The starting design is a nanobody with no reliably modelled placement on its target, a bacterial glutaredoxin domain-containing protein.

Target sequence: MIIYVYSKCSTCQQAIRFLKQKKLFFTCKEILEQAPSLQELQKMFHYQNENLKKLFNTSGKLYRELQIAEKMPSLTKEDALVLLSKHGMLVKRPFFLGEGFGLVGFKEEEWNYYL

Starting nanobody: EVQLVESGGGLVQPGGSLRLSCAASGFTDGINLMSWVRQAPGKGLEWIGRIKVRDRVDYNPSLKSLVTISRDNSKNTLYLQMNSLRAEDTATYYCARAPFGGGGRGFAFDIWGQGTTVTVSS

Predicted structure:
């Protein structure tokens, strides 16, 4: 299982603590150093019921600066996923790929359902 | 095309044991997040349990001592072992998968099997 995090984000730190308390083995990657791959984003898109907006860090600075909200109606899913794969700060975090599921953002009740 | 097919139901005497199977096909990442659910005649749905990563299982507390959920990932098959069966365990048994994002709140299952009927009677 793999998790992408921003190390300065408190919700990401909560997710890491949650996984460690469950004694689960996982690979941790810094989202600024390595955005999720296109393949990983395609999997997450599927797990999020093809809701493209859920994959974006909509509260983020880069999201606002690139005017993604305004561009979203004209973005194809393919172009949006490629954009996310190139800019880790656009990606909703923590970004967790489990076995047969994926999670974006940390909510303990939701994470307990899968883990 | 994902599919879930239950089997192993039938007539069993009180005090007997039975193992139900749920064959899954079309799943690319295994059979995590699968639940067993049952419906007794004339009653609502009753959640039995859910299998998670690393074979961890959440059980309905009222059924925990009577059932065991397991899987064989090499066969994409989920199992429900039931012991010390009683007449009240007569039901149609379903395997089901919740969509991601449901948060564990309620029975928001989007993929269901057809069910297998278990009758516990003399």
């Amino acid at each position: 299982m793999i998790i992408y995090v921003y190390s300065k984000c408190s919700t990401c730190q909560q997710a890491i603590r949650f996984l460690k308390q469950k004694k689960l083995f996982f690979t941790c990657k810094e989202i600024l150093e390595q955005a999720p791959s296109l393949q990983e984003l395609q999997k997450m898109f599927h797990y999020q019921n093809e809701n493209l907006k859920k994959l974006f860090n909509t509260s983020g600075k880069l999201y606002r600066e690139l005017q993604i909200a305004e561009k979203m109606p004209s973005l194809t899913k393919e172009d949006a996923l490629v954009l996310l794969s190139k800019h880790g700060m656009l990606v909703k975090r923590p970004f967790f790929l489990g076995e047969g599921f994926g999670l974006v953002g940390f909510k303990e009740e939701e994470w307990n359902y899968y883990l | 095309e994902v599919q879930l097919v239950e089997s192993g139901g039938g007539l069993v005497q009180p005090g007997g044991s039975l193992r139900l199977s749920c064959a899954a096909s079309g799943f690319t990442d295994g059979i995590n997040l699968m639940s067993w659910v049952r419906q007794a005649p004339g009653k609502g749905l009753e959640w039995i349990g859910r299998i998670k990563v690393r074979d961890r299982v959440d059980y309905n507390p009222s059924l925990k001592s009577l059932v065991t959920i397991s899987r064989d990932n090499s066969k994409n098959t989920l199992y429900l072992q039931m012991n010390s069966l009683r007449a009240e365990d007569t039901a149609t048994y379903y395997c089901a998968r919740a969509p991601f994002g449901g948060g564990g709140r309620g029975f928001a299952f989007d993929i269901w099997g057809q069910g297998t009927t278990v009758t516990v009677s003399s």

All structures and outcomes here are computed, with a predicted interface's score standing in for an assay. Numbering is sequential along each chain, and substitutions lie in the binder's loops, CDR1 to CDR3. Each variant is built on and compared with the incumbent, the best design so far.

## Variant 1

What do Asp29Ser in CDR1 and Arg50Tyr in CDR2 do, each removing a charge?

Prediction: They are expected to hurt. Neither design settles on the target, so contacts cannot explain why.

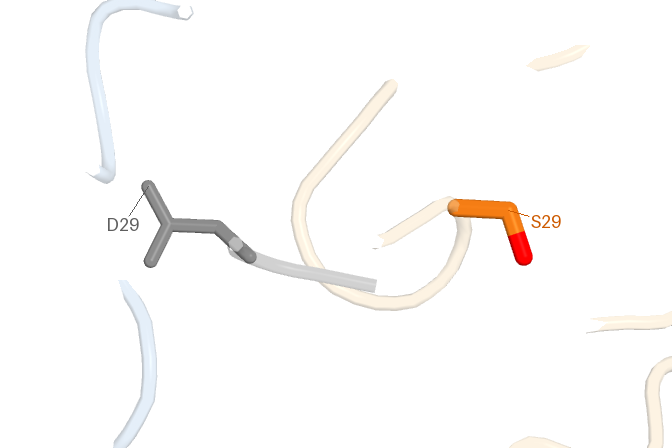
Asp29Ser, with the old binder laid onto the new pose, old side chain gray and new orange; target residues, blue elsewhere, are too distant to draw. Throughout, dashed lines are the polar contacts of just the one model drawn; some don't hold up in repeat predictions, and the text doesn't count them.

## Variant 2

How do Asn32Pro, stiffening CDR1, and Ala98Asp, adding an acid to CDR3, fare?

Prediction: The pair underperforms in silico, and placement remains uncertain.

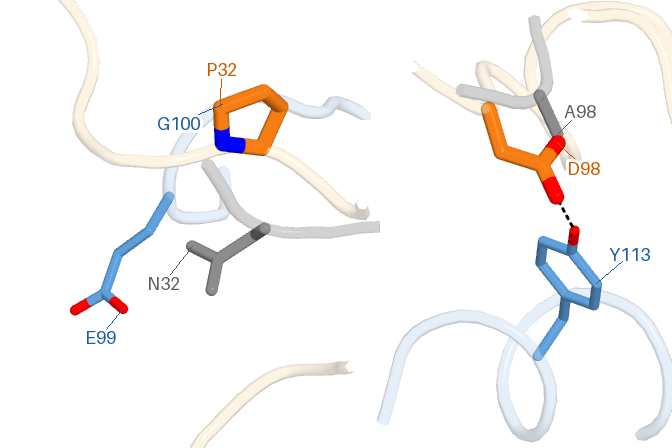
Ala98Asp and Asn32Pro with target Glu99, Gly100 and Tyr113.

## Variant 3

What if Val53Phe and Phe100Val move an aromatic ring from CDR3 to CDR2?

Prediction: This is a predicted loss, without dependable contacts to interpret.

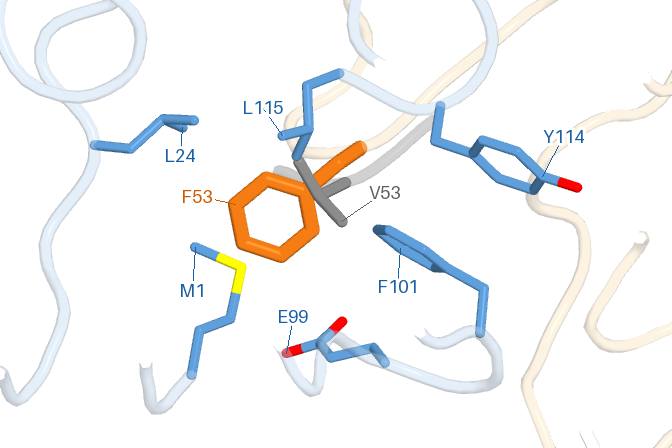
Val53Phe with target Leu24, Phe101 and Leu115.

## Variant 4

What follows when Arg54Gly removes a CDR2 side chain and Gly104Ser adds one to CDR3?

Prediction: The variant is inferior by the score and stays unplaced.

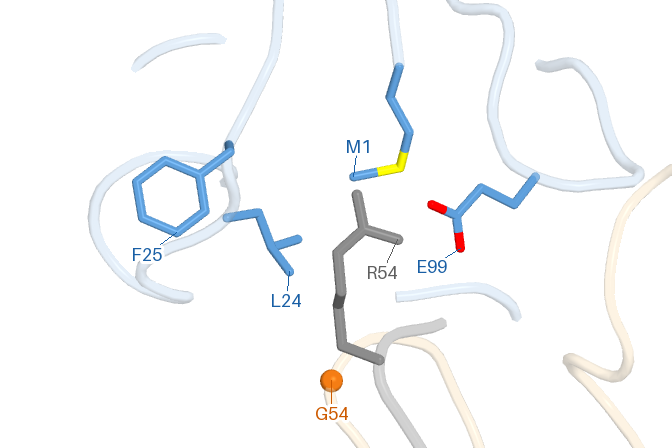
Arg54Gly with target Leu24, Phe25 and Glu99.

## Variant 5

Does reducing positive charge through Arg56Glu in CDR2 and Arg105Ala in CDR3 matter?

Prediction: Predicted affinity is lower, for reasons the uncertain structure leaves open.

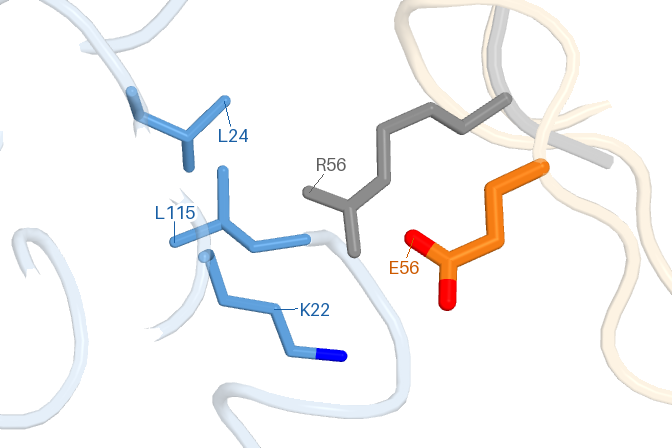
Arg56Glu with target Lys22, Leu24 and Leu115.

## Variant 6

What about adding bulk with Val53Trp in CDR2 and Gly103Ala in CDR3?

Prediction: The additions are expected to hurt, and no clear interface emerges.

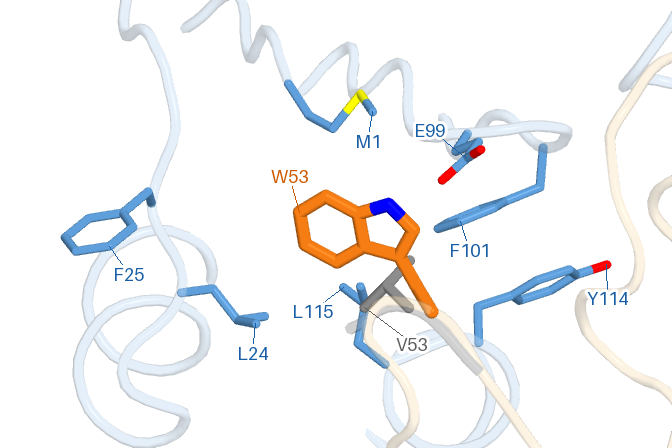
Val53Trp with target Leu24, Phe101 and Tyr114.

## Variant 7

How does CDR2 respond to Arg50Val and Arg56Tyr, both neutral replacements?

Prediction: The variant underperforms in silico, again without a settled position. The start remains the incumbent.

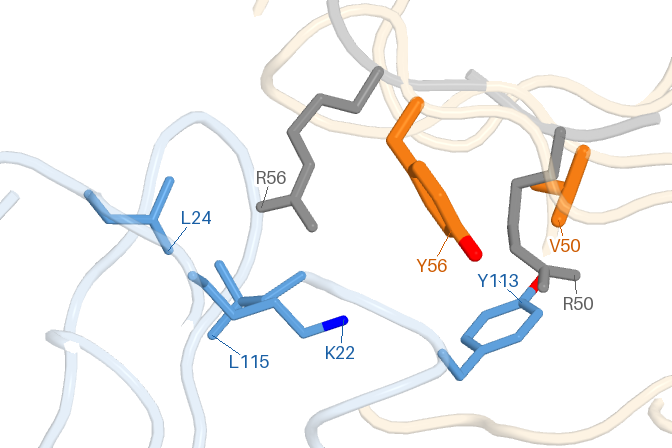
Arg56Tyr and Arg50Val with target Lys22, Leu24 and Tyr113.

## Variant 8

What happens when Pro99Thr and Phe100Gln make CDR3 more polar?

Prediction: The result is a predicted gain, and both are carried forward. A defined interface appears: binder Gln100 rests against target Tyr47, Phe101 and Tyr114 and hydrogen-bonds to target Gly102's backbone, while binder Thr99 only grazes target Tyr114. Glutamine may contribute by offering hydrogen bonds that a phenyl ring cannot, though neither substitution is tested alone.

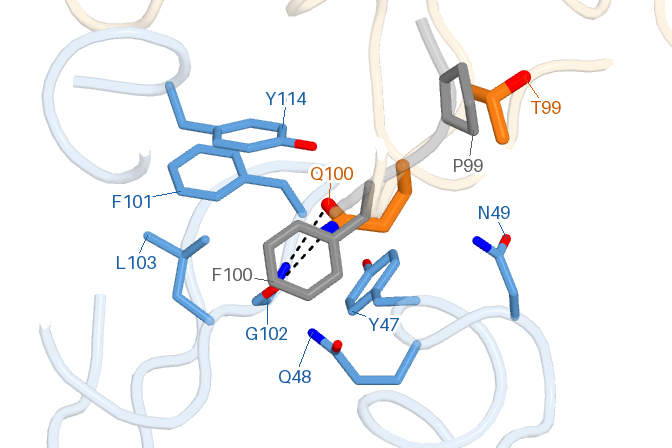
Phe100Gln and Pro99Thr with target Tyr47, Phe101, Gly102 and Tyr114.

## Variant 9

Binder Arg50 leans on target Tyr113, while binder Gly102 and Arg105 lack lasting contacts. What do Arg50Asn, Gly102Lys and Arg105Asn do?

Prediction: They lower predicted affinity, and placement becomes uncertain. Asparagine at 50 may be too short to reach the tyrosine.

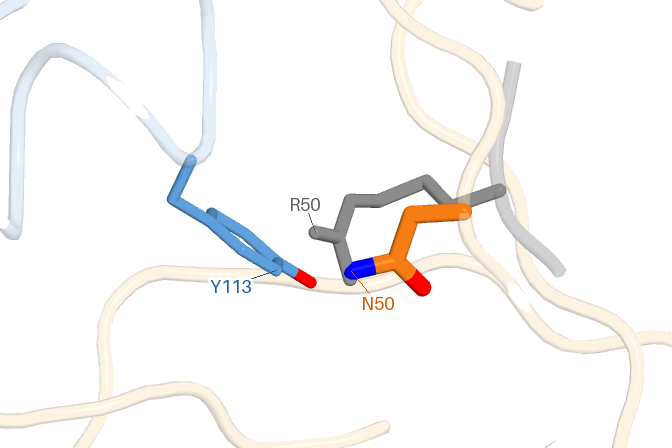
Arg50Asn with target Tyr113.

## Variant 10

Binder Arg50 meets target Tyr113, binder Arg56 hydrogen-bonds to target Leu115's backbone, and binder Gln100 occupies the aromatic patch around target Phe101. How do Arg50Val, Arg56Trp and Gln100His compare?

Prediction: They bring a large predicted loss and no stable arrangement. Branched or ringed side chains may be poor stand-ins for these flexible, polar ones.

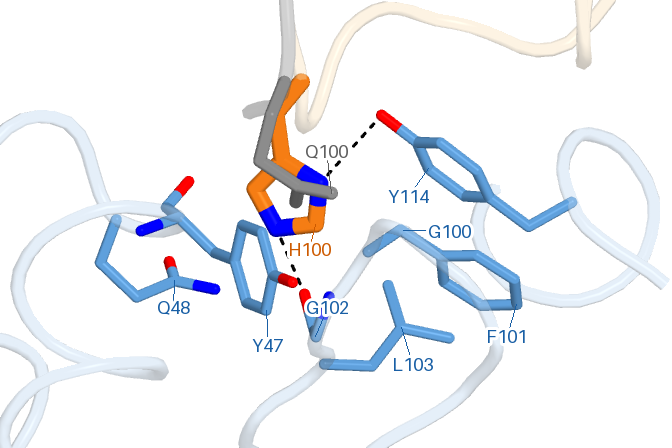
Gln100His with target Tyr47, Phe101 and Tyr114.

## Variant 11

Binder Asp29 hydrogen-bonds to target Tyr47 and touches target Gly100, while binder Gln100 lies on the aromatic patch. What if Asp29Glu and Gln100Arg lengthen both?

Prediction: The variant outperforms in silico and becomes the incumbent. Binder Glu29 keeps only the target Gly100 contact. Binder Arg100 lies along target Tyr47, Gly100 and Phe101 and pairs backbones with target Gly102, while binder Thr99's backbone gains a hydrogen bond to target Tyr114. Arginine's long chain and flat, charged tip plausibly suit aromatic neighbours, but the credit cannot be divided.

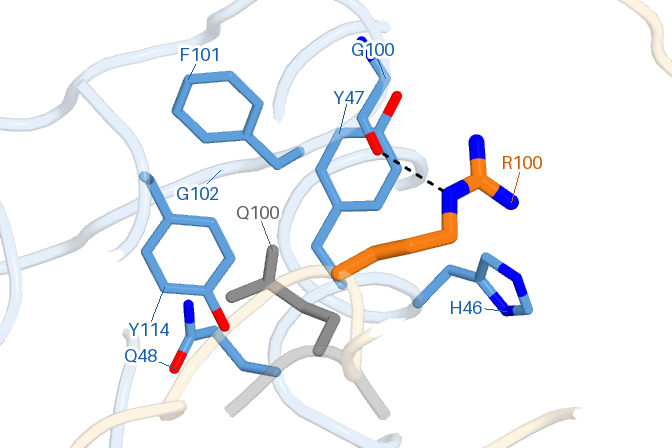
Gln100Arg with target Tyr47, Gly100, Phe101 and Gly102.

## Variant 12

Binder Val53 touches target Phe101 and Leu115, binder Arg54 forms a salt bridge with target Glu99, and binder Arg105 has no regular partner. What of Val53Leu, Arg54Asp and Arg105Asp?

Prediction: Predicted affinity is much lower, and the interface loses definition. An acid at 54 probably repels the glutamate that arginine attracts.

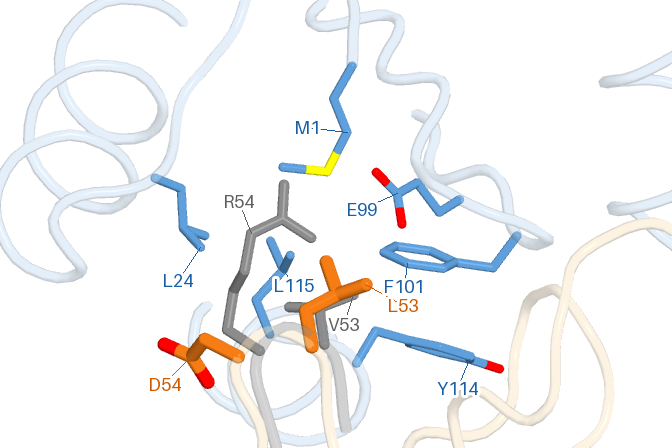
Val53Leu and Arg54Asp with target Glu99, Phe101 and Leu115.

## Variant 13

Binder Asn32 and Arg56 hydrogen-bond to the target backbone at Glu99 and Lys22 respectively, and binder Arg100 covers the aromatic patch. How do Asn32Tyr, Arg56Val and Arg100Met fare?

Prediction: The trio is far inferior by the score, with no trustworthy placement. Valine and methionine lack arginine's charge and side-chain hydrogen-bond donors, a possible cause.

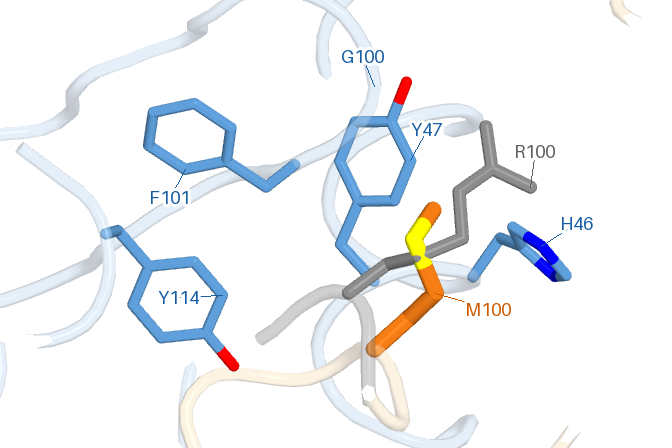
Arg100Met with target His46, Tyr47 and Phe101.

## Variant 14

Binder Thr99's backbone hydrogen-bonds to target Tyr114, and binder Gly104 brushes target Tyr113. What do Thr99Ile and Gly104Ile change?

Prediction: The score is about level, so the incumbent stays. Binder Ile99 keeps the bond, and binder Ile104 nestles against target Glu109, Glu110 and Tyr113. However, binder Gly101 loses its backbone bond with target Tyr47, and binder Arg56 nears the similarly charged target Lys22, perhaps offsetting the added packing.

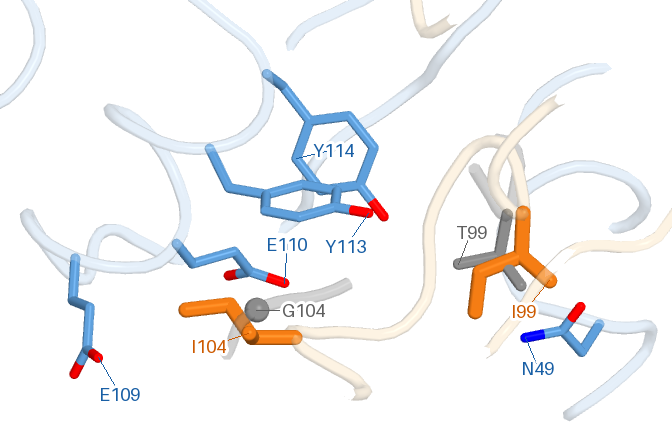
Gly104Ile and Thr99Ile with target Glu109, Glu110, Tyr113 and Tyr114.

## Variant 15

Binder Arg54 pairs with target Glu99, binder Arg100 sits on the aromatic patch, and binder Gly101's backbone bonds to target Tyr47 and Tyr114. What follows from Arg54Gly, Arg100Phe and Gly101Asp?

Prediction: They are expected to hurt greatly, and the pose becomes unreliable. Losing the salt bridge and crowding a close backbone contact may both contribute; phenylalanine at 100 also features in every early, unplaced design.

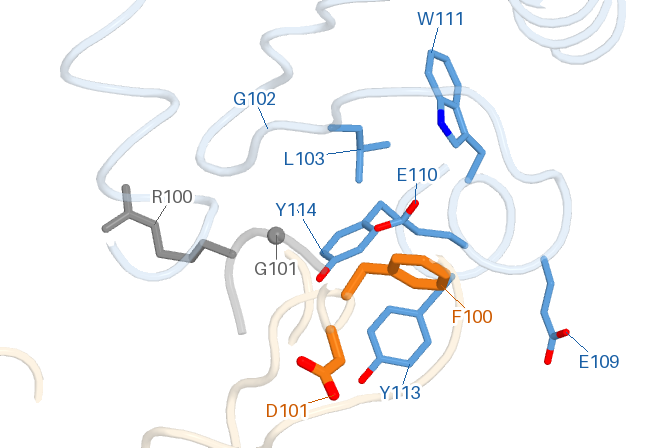
Arg100Phe and Gly101Asp, laid onto the earlier design's pose, with target Gly102, Tyr113 and Tyr114.

## Variant 16

Binder Arg50 rests on target Tyr113 and hydrogen-bonds to its backbone, while binder Gly103's backbone bonds to target Tyr114. How do Arg50Ile and Gly103Ala compare?

Prediction: The pair underperforms heavily in silico, leaving no dependable interface. Isoleucine cannot supply arginine's side-chain bond, and alanine may restrict the glycine-rich loop; either could be responsible.

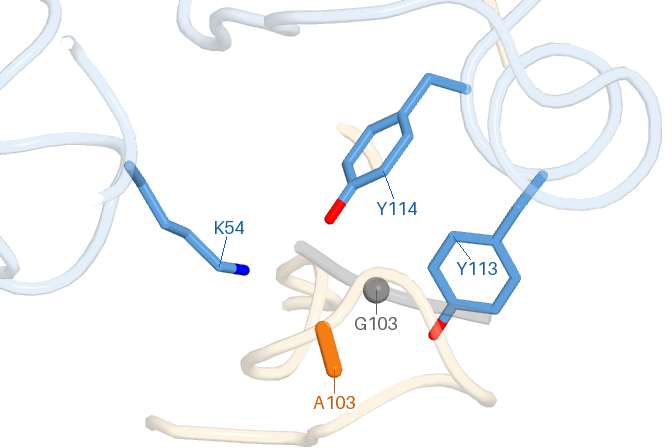
Gly103Ala, laid onto the earlier design's pose, with target Lys54, Tyr113 and Tyr114.

## Variant 17

Binder Asn32 bonds to target Glu99's backbone, binder Ala98 touches target Tyr113, and binder Thr99's backbone bonds to target Tyr114. What do Asn32Ile, Ala98Pro and Thr99Pro do?

Prediction: They give a large predicted gain and are kept. Binder Ile32 lies against target Glu99, and both prolines preserve their predecessors' contacts. New hydrogen bonds join the backbone of binder Gly101 to target Gln48, and those of binder Gly102 and Gly104 to target Tyr114. Binder Leu33, Lys52 and Arg56 lose packing against target Phe101, Tyr114 and Lys22 respectively. The prolines may brace CDR3 in a favorable shape, although isoleucine's share is unknown.

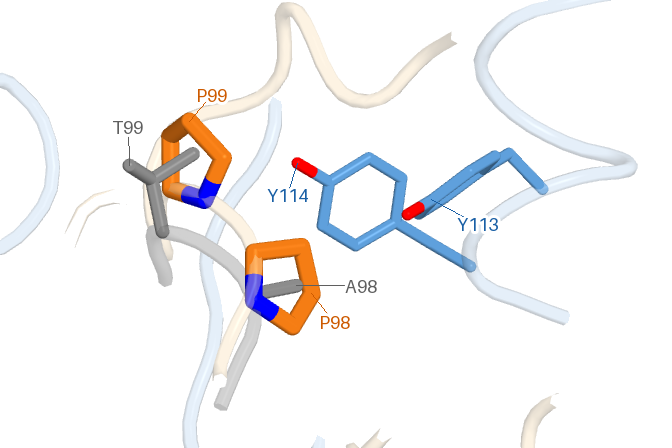
Ala98Pro and Thr99Pro with target Tyr113 and Tyr114.

## What does this target want?

Variant 17 is the overall best, far superior to the start by the score and confidently placed. It carries Asp29Glu, Asn32Ile, Ala98Pro and Phe100Arg, with position 99 back to proline.

Final nanobody: EVQLVESGGGLVQPGGSLRLSCAASGFTEGIILMSWVRQAPGKGLEWIGRIKVRDRVDYNPSLKSLVTISRDNSKNTLYLQMNSLRAEDTATYYCARPPRGGGGRGFAFDIWGQGTTVTVSS

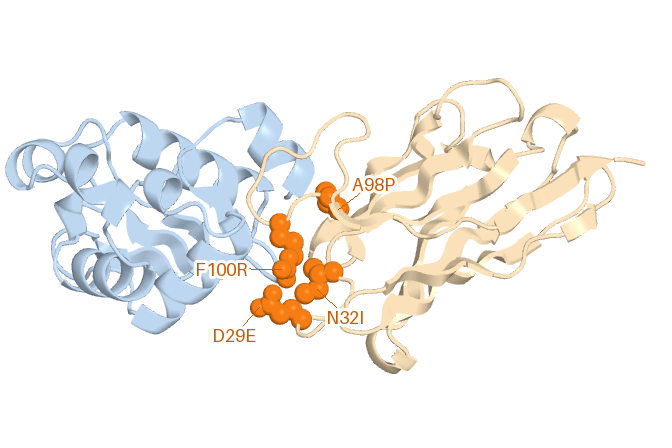
The final complex, target pale blue and binder pale orange, with side chains differing from the start as orange spheres.

The predictions favor a CDR3 fitted to the target's aromatic residues. Binder position 100 suits a long, flexible, polar side chain: the final arginine contacts target Tyr47 and Phe101 and hydrogen-bonds to target His46. Prolines suit binder positions 98 and 99, and glycines at 101 to 104 offer their backbone to target Tyr47, Gln48, Glu110 and Tyr114.

Around this core, they favor binder Glu29 opposite target Lys43, binder Ile32 against target Glu99, and arginines at binder positions 50, 54 and 56, reaching target Tyr113, Glu99 and the Lys22 backbone respectively. They disfavor replacing those arginines, putting ringed or hydrophobic side chains at binder position 100, or adding side chains at 101 to 103. Because every variant combines substitutions, each preference remains an inference.